# Nanobody changes at the surface of a cold-shock domain

The target is a CSD domain-containing protein, where CSD stands for cold-shock domain. Its site is a patch of exposed aromatic side chains on β-strands, bordered by charged loops.

Target sequence: MADSGTVKWYNATKRFGFITSDKGGEDLFVHTDEIKTNDRTLMEGQRVTFNITQGRKGQQASNVTVVG

Starting nanobody (VHH) sequence: EVQLVESGGGLVQPGGSLRLSCAASGRLSNYDYIAWYRQAPGKGRELVAGIVLGRFKIYADSVKGRFTISRDNAKNTLYLQMNSLRPEDTAVYYCVASNDLSFLIEDEVNEENFYWGQGTLVTVSS

In silico complex, binder last:
């Protein structure tokens, strides 16, 4: 089941970003490799769907897709 | 170069609370990553909580909901509030600062660019 949220910050040179879930909670880390767009970039304010997975550095967003 | 000095460790019963402090010789706001790591007896160092780019807090799953990282830029001090302590939280806790964020995106951690404090011991035992 996918979650929805909003891109809070992203930097392609640093290769990661953070997403705020619609369900609240702490912001979720996203690695560039999990971004499923053609250019693997996100922009602040973009709406996304994603899955939440566990990583060594806490919860992360995976399979991130822009929806609008 | 920054020097980091931790304080606030001690002996506490399970379910108790402690607040760790980390004083820094240079401005912590100059670093892209400031964090608490810990090392339990016979184990490697592990992330407890961190502040990335001055705004994004990350937590190890084992402490989420119990520990809170914060900082006071005016006092140039990093804090770790530890609640609901468990025996498995027993460790030496280290304050960390770095401008190297590669550990977030790579599986192998290069800690050569991290500044480490000397640590403060937390013992959780009845």
């Amino acid at each position: 089941m996918a979650d929805s949220g909003t891109v809070k910050w992203y930097n392609a040179t640093k290769r990661f970003g953070f997403i705020t879930s619609d369900k609240g909670g702490e912001d979720l880390f996203v690695h560039t490799d999990e971004i499923k767009t053609n250019d693997r970039t996100l922009m602040e304010g973009q709406r996304v769907t994603f899955n939440i997975t566990q990583g060594r550095k806490g919860q992360q967003a995976s399979n991130v897709t822009v929806v609008g | 170069e920054v020097q980091l000095v931790e304080s606030g460790g001690g002996l506490v019963q399970p379910g108790g609370s402690l607040r760790l402090s980390c004083a820094a010789s240079g401005r912590l706001s100059n670093y892209d990553y400031i964090a608490w790591y810990r090392q339990a007896p016979g184990k490697g160092r592990e992330l407890v909580a961190g502040i990335v780019l001055g705004r994004f807090k990350i937590y190890a799953d084992s402490v989420k909901g119990r520990f809170t990282i914060s900082r006071d830029n005016a006092k140039n001090t990093l804090y770790l509030q530890m609640n609901s302590l468990r025996p498995e939280d027993t460790a030496v806790y280290y304050c960390v600062a770095s401008n190297d964020l590669s550990f977030l995106i790579e599986d192998e951690v290069n800690e050569e660019n991290f500044y480490w404090g000397q640590g403060t011991l937390v013992t959780v035992s009845s």

Numbering is sequential along each chain and follows no antibody scheme. All structures and binding effects here are model predictions, so experiments might show something different.

At the start, the binder's CDR2 loop covers target W9, F16 and F18, while its CDR3 loop reaches target F16, F29, H31 and the basic residues R15, R56 and K57. Each candidate is made from the incumbent, the best design so far, and compared with it. All changes are in the binder.

## Y59R and I105V

With Y59R and I105V introduced, predicted affinity rises. In CDR2, Y59 rests against target E26; arginine keeps that contact and adds a salt bridge, plus a backbone hydrogen bond with target G58. In CDR3, valine touches target R15, F16 and H31 as isoleucine does, but loses a backbone hydrogen bond to H31. Charge pairing plausibly helps, though neither change is isolated. Both carry forward.

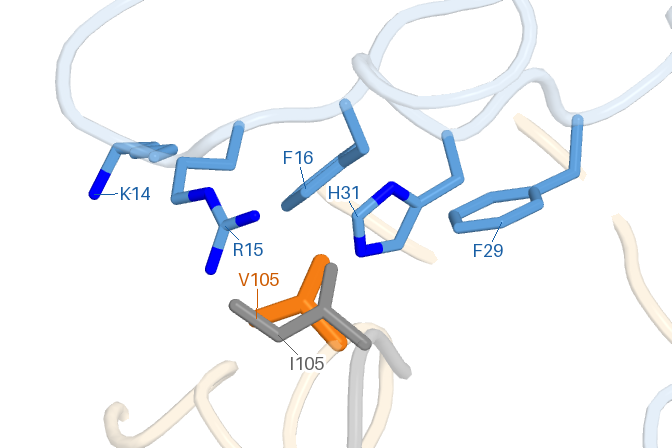
I105V beside target R15, F16 and H31, with the old side chain gray, the new one orange and target residues blue. In every panel, a dashed line is a polar contact in that particular model; the description keeps to bonds found in a majority of the models.

## L53D and V105Q

Predicted affinity for the L53D/V105Q variant drops steeply. In the incumbent, L53 lies against target W9 and F16, and V105 against target R15, F16 and H31. The candidate cannot be placed reliably, so its contacts are unknown. Burying a carboxylate and an amide against aromatic rings is probably costly. Neither change is kept.

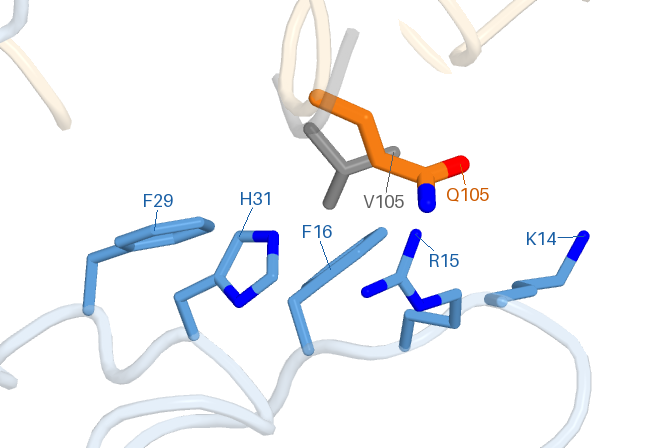
V105Q laid onto the earlier pose, near target R15, F16 and H31.

## L104W and N113Y

The modelled interaction of the L104W/N113Y variant gains strength over the incumbent. Tryptophan keeps leucine's contacts with target F16, F29 and K57 and adds a backbone hydrogen bond to K57. Its broad ring may better cover the two phenylalanines. Nearby, binder V105 leaves target H31 and forms a backbone hydrogen bond to target K57, while binder E106 now touches and hydrogen-bonds to that histidine.

Binder position 113 makes no steady contact before or after, so W104 is the likelier contributor, although it is not tested alone. Both changes carry forward.

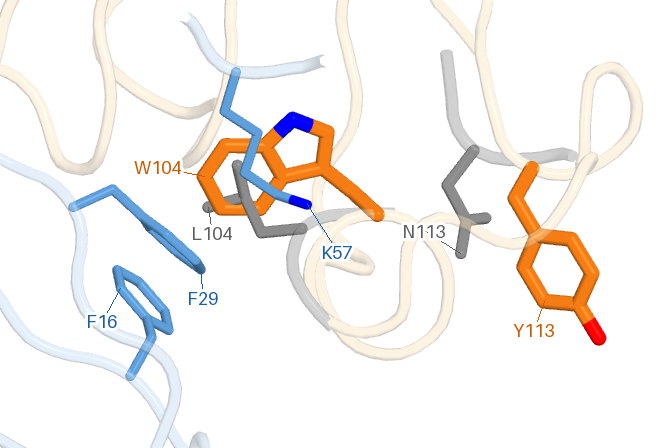
L104W and N113Y, with target F16, F29 and K57.

## V105Y and E106Y

The V105Y and E106Y substitutions greatly reduce predicted affinity. The incumbent's V105 fits against target R15 and F16, and its E106 forms a salt bridge with target R15 and a hydrogen bond to target H31. No dependable pose emerges for the candidate. The tyrosines remove the charge pair and may crowd this corner. The incumbent stays.

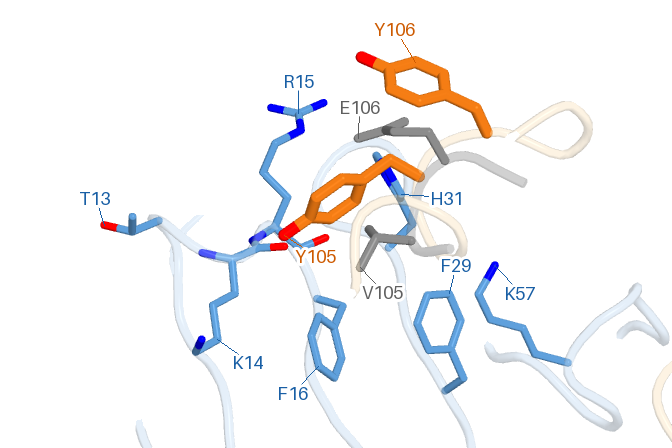
V105Y and E106Y laid onto the earlier pose, near target R15, F16, H31 and K57.

## R59L and W104V

Carrying R59L and W104V, the binder is predicted to bind far worse than the incumbent, and its placement is uncertain. Leucine cannot reproduce the salt bridge from R59 to target E26, and valine is probably too short to span target F16, F29 and K57 as W104 does. Both changes are dropped.

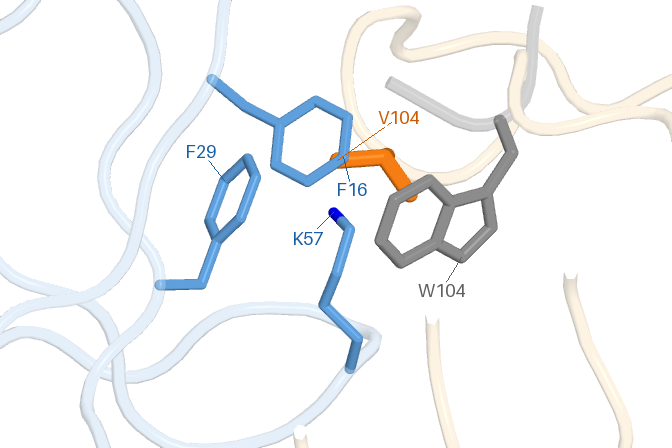
W104V beside target F16, F29 and K57.

## R55T and L101I

With R55T and L101I introduced, computed affinity falls sharply. Binder R55 only grazes target K8 and W9, and threonine makes no lasting contact. I101 meets target F16 as L101 does, but binder W104 loses its contact with that ring. Isoleucine branches closer to the backbone and may disturb CDR3 packing, though R55T could share the blame. Neither is kept.

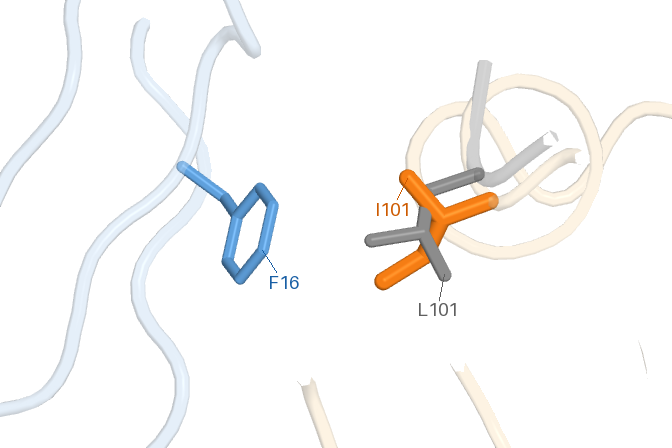
L101I beside target F16.

## I58D and D107Y

Predicted affinity for the I58D/D107Y variant goes far down. The incumbent's I58 sits against target F18 and K57, while its D107 touches target R56 and forms a salt bridge with K57. The candidate has no trustworthy pose. Likely costs are a charge placed against a phenylalanine and an acid removed from a basic loop. The incumbent stands.

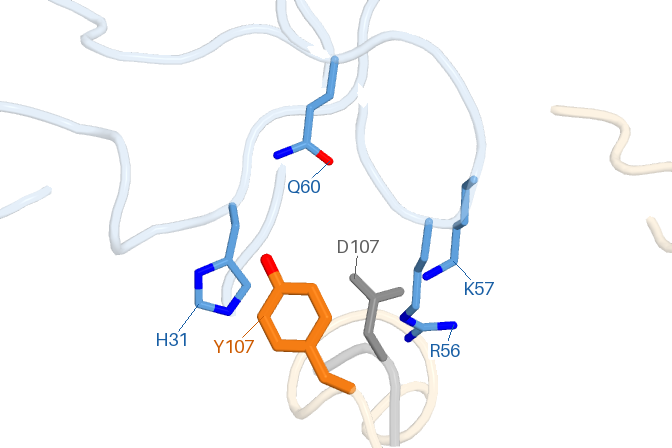
D107Y with target H31, R56, K57 and Q60.

## R59Y and V105I

The modelled interaction of the R59Y/V105I variant loses much of its strength against the incumbent, and no reliable arrangement is found. Tyrosine gives up the salt bridge to target E26, and isoleucine adds bulk where valine meets target R15 and F16. Both residues make contacts in the starting design, so their fit may depend on neighbours such as binder W104. The reversions are discarded.

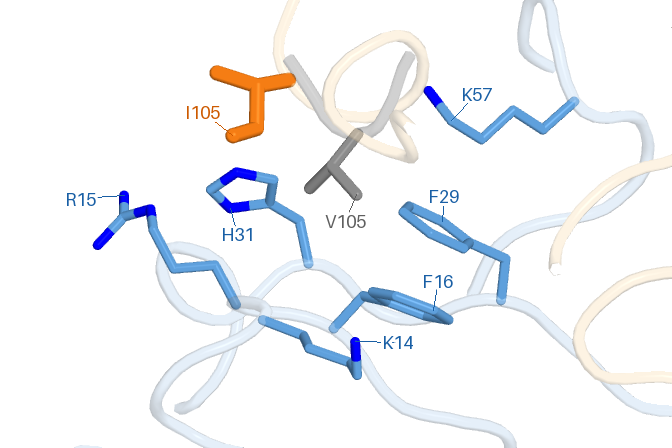
V105I laid onto the earlier pose, near target R15, F16 and K57.

## I58L and D107G

The I58L and D107G substitutions strongly reduce expected affinity and leave the pose unresolved. Leucine preserves the hydrophobic character of I58 at target F18 and K57 but alters its shape. Glycine removes the side chain that engages target R56 and K57, and may loosen CDR3. The effect of the conservative change alone is unknown, and neither is kept.

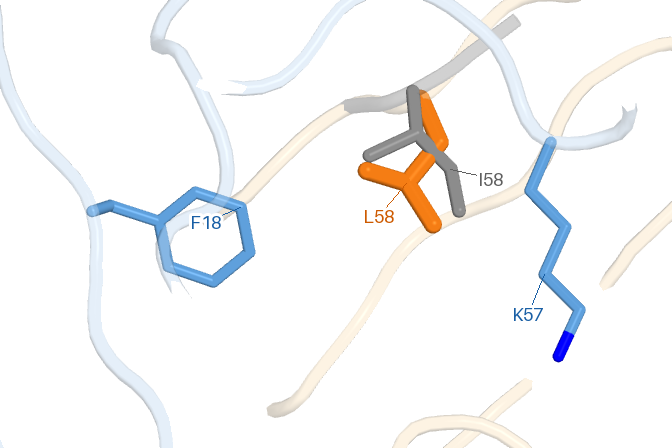
I58L beside target F18 and K57.

## D107Y and E108W

Carrying D107Y and E108W, the binder is expected to bind much worse than the incumbent. Tyrosine loses the aspartate's contacts with target R56 and K57, and position 108 has no steady contact as either residue. Binder V105 also loses its backbone bond to target K57, and binder E106 lets go of target H31. A new hydrogen bond from binder D61 to target Q59 and a salt bridge from binder E111 to target R56 apparently cannot compensate. The incumbent stays.

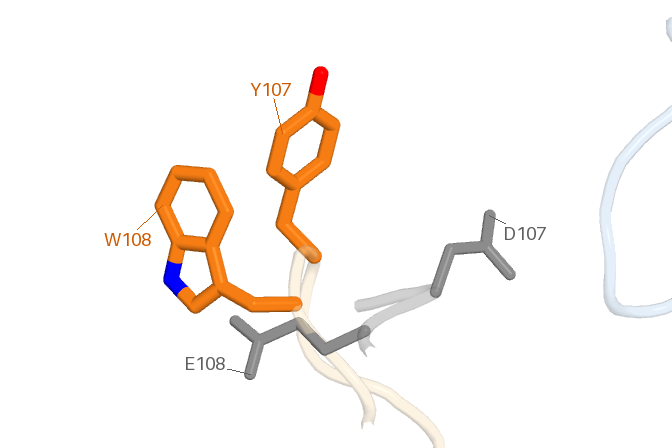
D107Y and E108W, with the old binder laid onto the new pose and no target residue close enough to draw.

## V52I and W104Q

With V52I and W104Q introduced, predicted affinity falls steeply, and the binder has no well-defined placement. V52 in the incumbent nestles against target F16 and F18, where an extra methyl group may not fit. Glutamine offers a polar amide in place of the large ring covering target F16, F29 and K57, probably a poor match for the phenylalanines. Both changes are dropped.

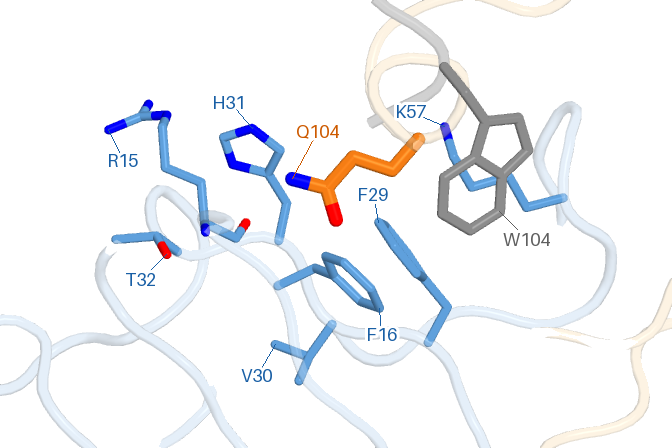
W104Q laid onto the earlier pose, near target F16, F29 and K57.

## R59Y and V105T

Predicted affinity for the R59Y/V105T variant goes down sharply, with no dependable pose. Tyrosine again removes the charge facing target E26. Threonine is about the size of valine but puts a hydroxyl where a methyl group sits, beside target R15 and F16. That polarity may be costly, although R59Y prevents a separate reading. Neither is kept.

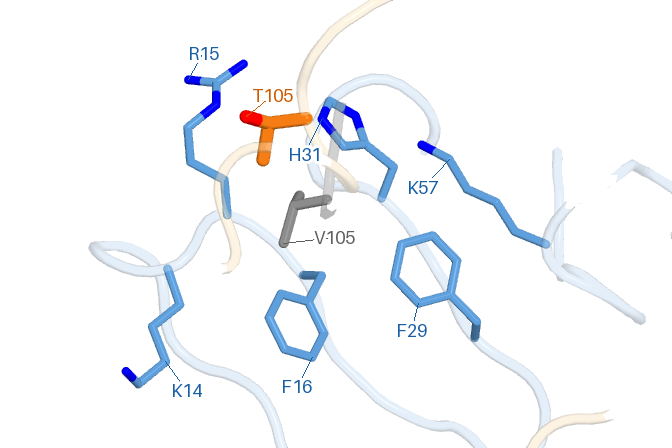
V105T beside target R15, F16 and K57.

## V105F and E106D

The computed interaction of the V105F/E106D variant is far weaker than the incumbent's. Phenylalanine still touches target R15 but trades target F16 for H31 and loses valine's backbone bond to target K57. The shorter D106 lacks glutamate's links to target R15 and H31. Binder D106 and F103 gain backbone bonds to target K57, yet binder W104 leaves target F16 and binder D107 no longer rests on target R56. The loop appears to shift, and the incumbent stays.

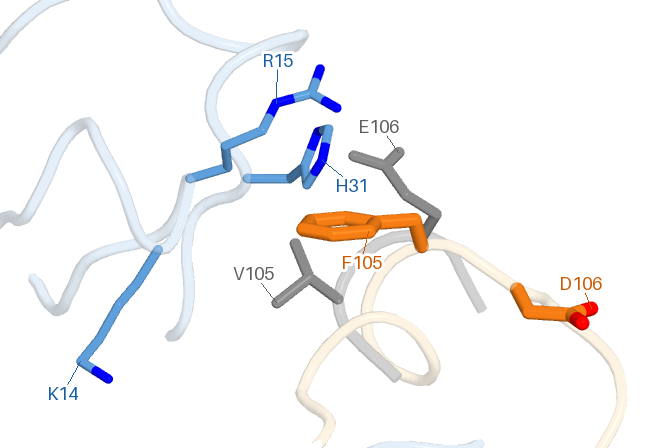
V105F and E106D near target K14, R15 and H31, with the old binder laid onto the new pose.

## R59T and E112D

The R59T and E112D substitutions enhance predicted affinity. Threonine replaces arginine's salt bridge to target E26 with hydrogen bonding to the same residue, including through the backbone. Binder F56 gains contact with target D27, while binder R55 comes near the like-charged target K8. Position 112 has no steady contact either way. This suggests that a short hydrogen-bonding residue can serve target E26 without a positive charge, though E112D may contribute. Both carry forward.

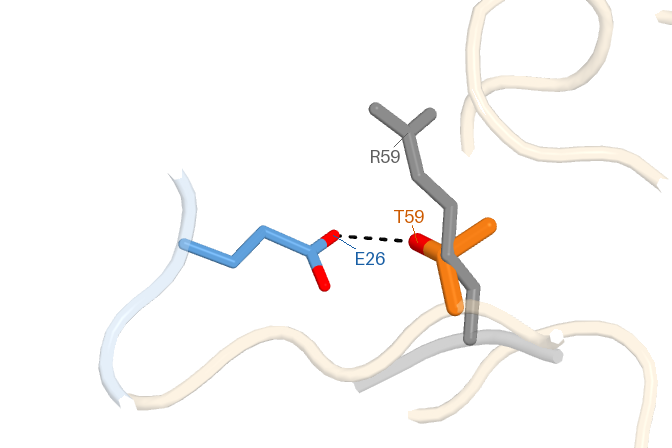
R59T beside target E26.

## W104L and V105L

Carrying W104L and V105L, the binder is predicted to bind far worse than the incumbent. L104 still meets target F16 and F29, and L105 adds target H31 to its contacts with R15 and F16, but both lose their backbone bonds to target K57. Binder E106 gains such a bond while losing target R15 and H31. As with F105, a larger residue at 105 may displace its neighbour from the histidine. Neither change is kept.

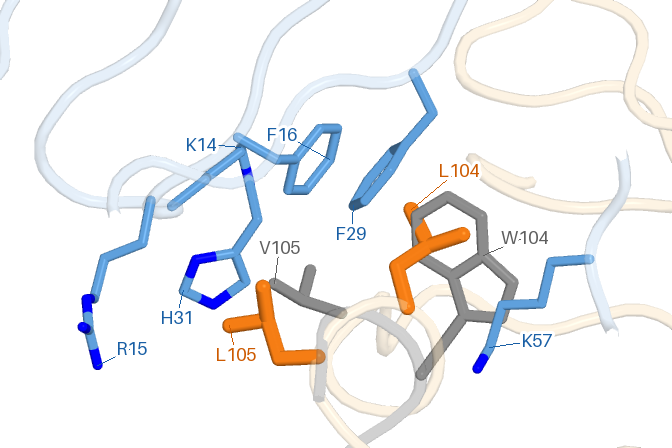
W104L and V105L with target R15, F16, F29, H31 and K57.

## F56M and I58W

With F56M and I58W introduced, modelled affinity drops greatly, and the pose is uncertain. The incumbent's F56 spans target K8, W9, F18 and D27, with binder I58 also against F18. Methionine lacks the flat ring that seems to suit this patch, and tryptophan may be too large next to it. The incumbent stands.

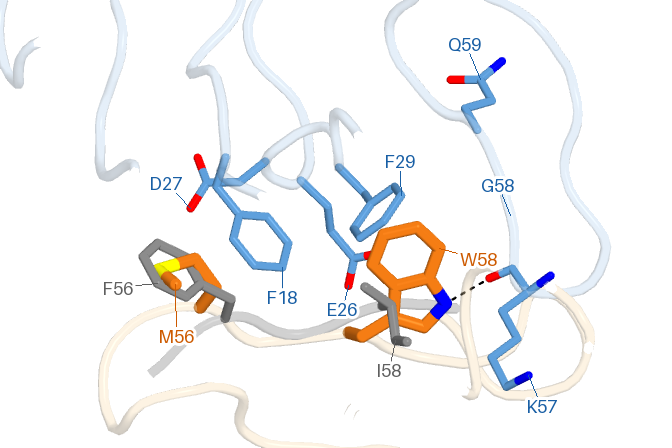
F56M and I58W with target F18, E26, D27 and F29.

## R55P and D107S

Predicted affinity for the R55P/D107S variant falls a long way. Proline removes the positive charge near target K8 but makes no steady contact and may strain CDR2. Serine loses the aspartate's hold on target R56 and K57, and binder E106 no longer rests against target H31. Any relief of repulsion seems outweighed, and both changes are dropped.

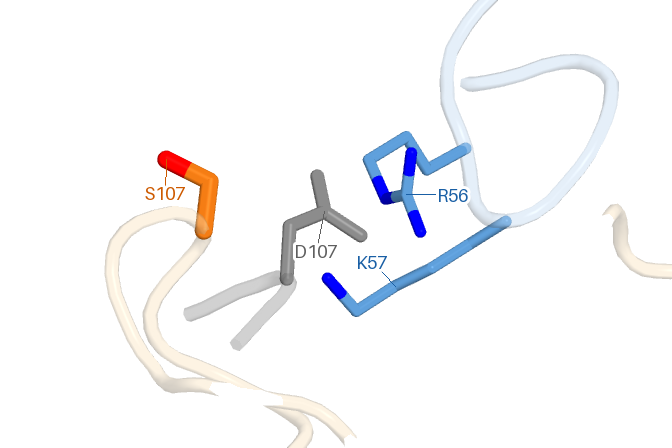
D107S beside target R56 and K57.

## F56T and L101I

The modelled interaction of the F56T/L101I variant is much weaker than the incumbent's, with no reliable placement. Threonine is probably too small to replace the ring lying across target K8, W9, F18 and D27. L101I alters the side chain on target F16 and appears in another large loss, again with a partner change. Neither is kept.

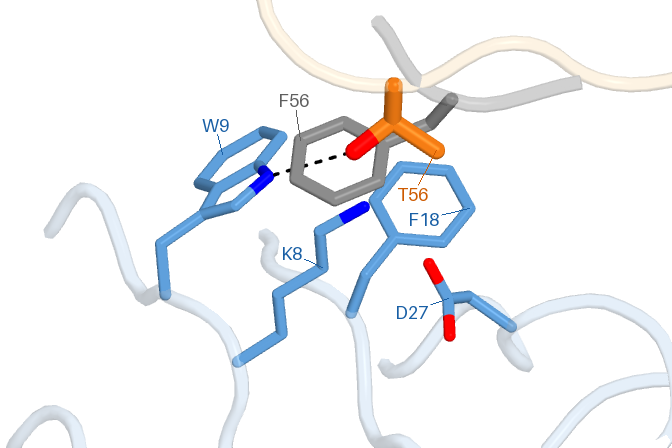
F56T beside target K8, W9, F18 and D27.

## R55N and E106D

The R55N and E106D substitutions greatly reduce predicted affinity, and the new contacts cannot be established. Asparagine removes the like charge near target K8, while aspartate may be too short to reach target R15 and H31 as glutamate does. Every candidate replacing binder R55 fares badly, which its contacts do not explain, but each also changes a contacting CDR3 residue. The incumbent stays.

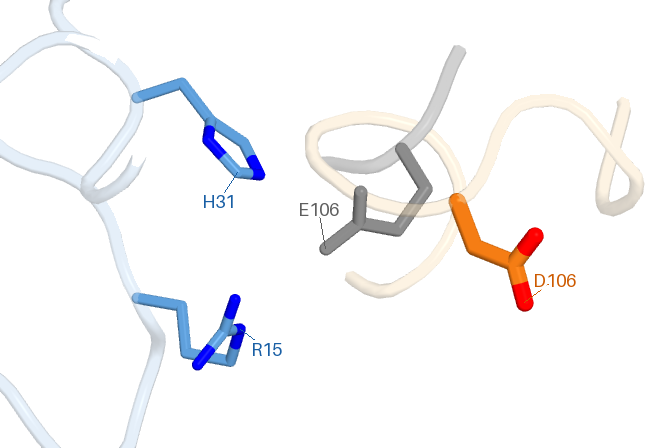
E106D beside target R15 and H31.

## Y59T, L104W, I105V, E112D and N113Y together

The best design overall is the R59T/E112D candidate, which differs from the start by these five changes. It is predicted to bind far better than the starting nanobody, and its interface is modelled with confidence.

Final sequence: EVQLVESGGGLVQPGGSLRLSCAASGRLSNYDYIAWYRQAPGKGRELVAGIVLGRFKITADSVKGRFTISRDNAKNTLYLQMNSLRPEDTAVYYCVASNDLSFWVEDEVNEDYFYWGQGTLVTVSS

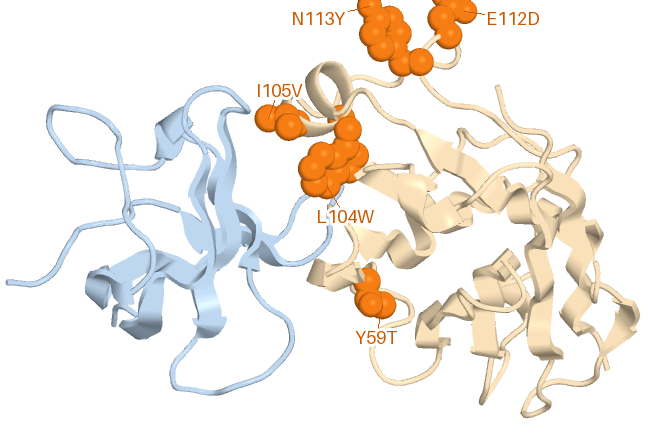
The final complex, with the target pale blue, the binder pale orange and side chains that differ from the start as orange spheres.

## What the target wants from a binder

The predictions favor close hydrophobic cover over target W9, F16, F18 and F29. Binder V52, L53, I58 and L101 supply aliphatic side chains, F56 and W104 supply broad rings, and a compact valine suits position 105. Binder residues 104 and 105 also make backbone hydrogen bonds to target K57.

At the rim, the predictions favor specific polar partners: glutamate at binder 106 for target R15 and H31, aspartate at 107 for target R56 and K57, and threonine or arginine at 59 for target E26. Binder D112 and Y113 make no steady contact, so their value is unclear.

Because changes come in pairs, rules for single positions remain inferences. The predictions favor avoiding polar or charged residues over the aromatic patch, smaller side chains at binder 56 and 104, extra bulk at 58 and 105, and any shortening or removal of the acids at 106 and 107.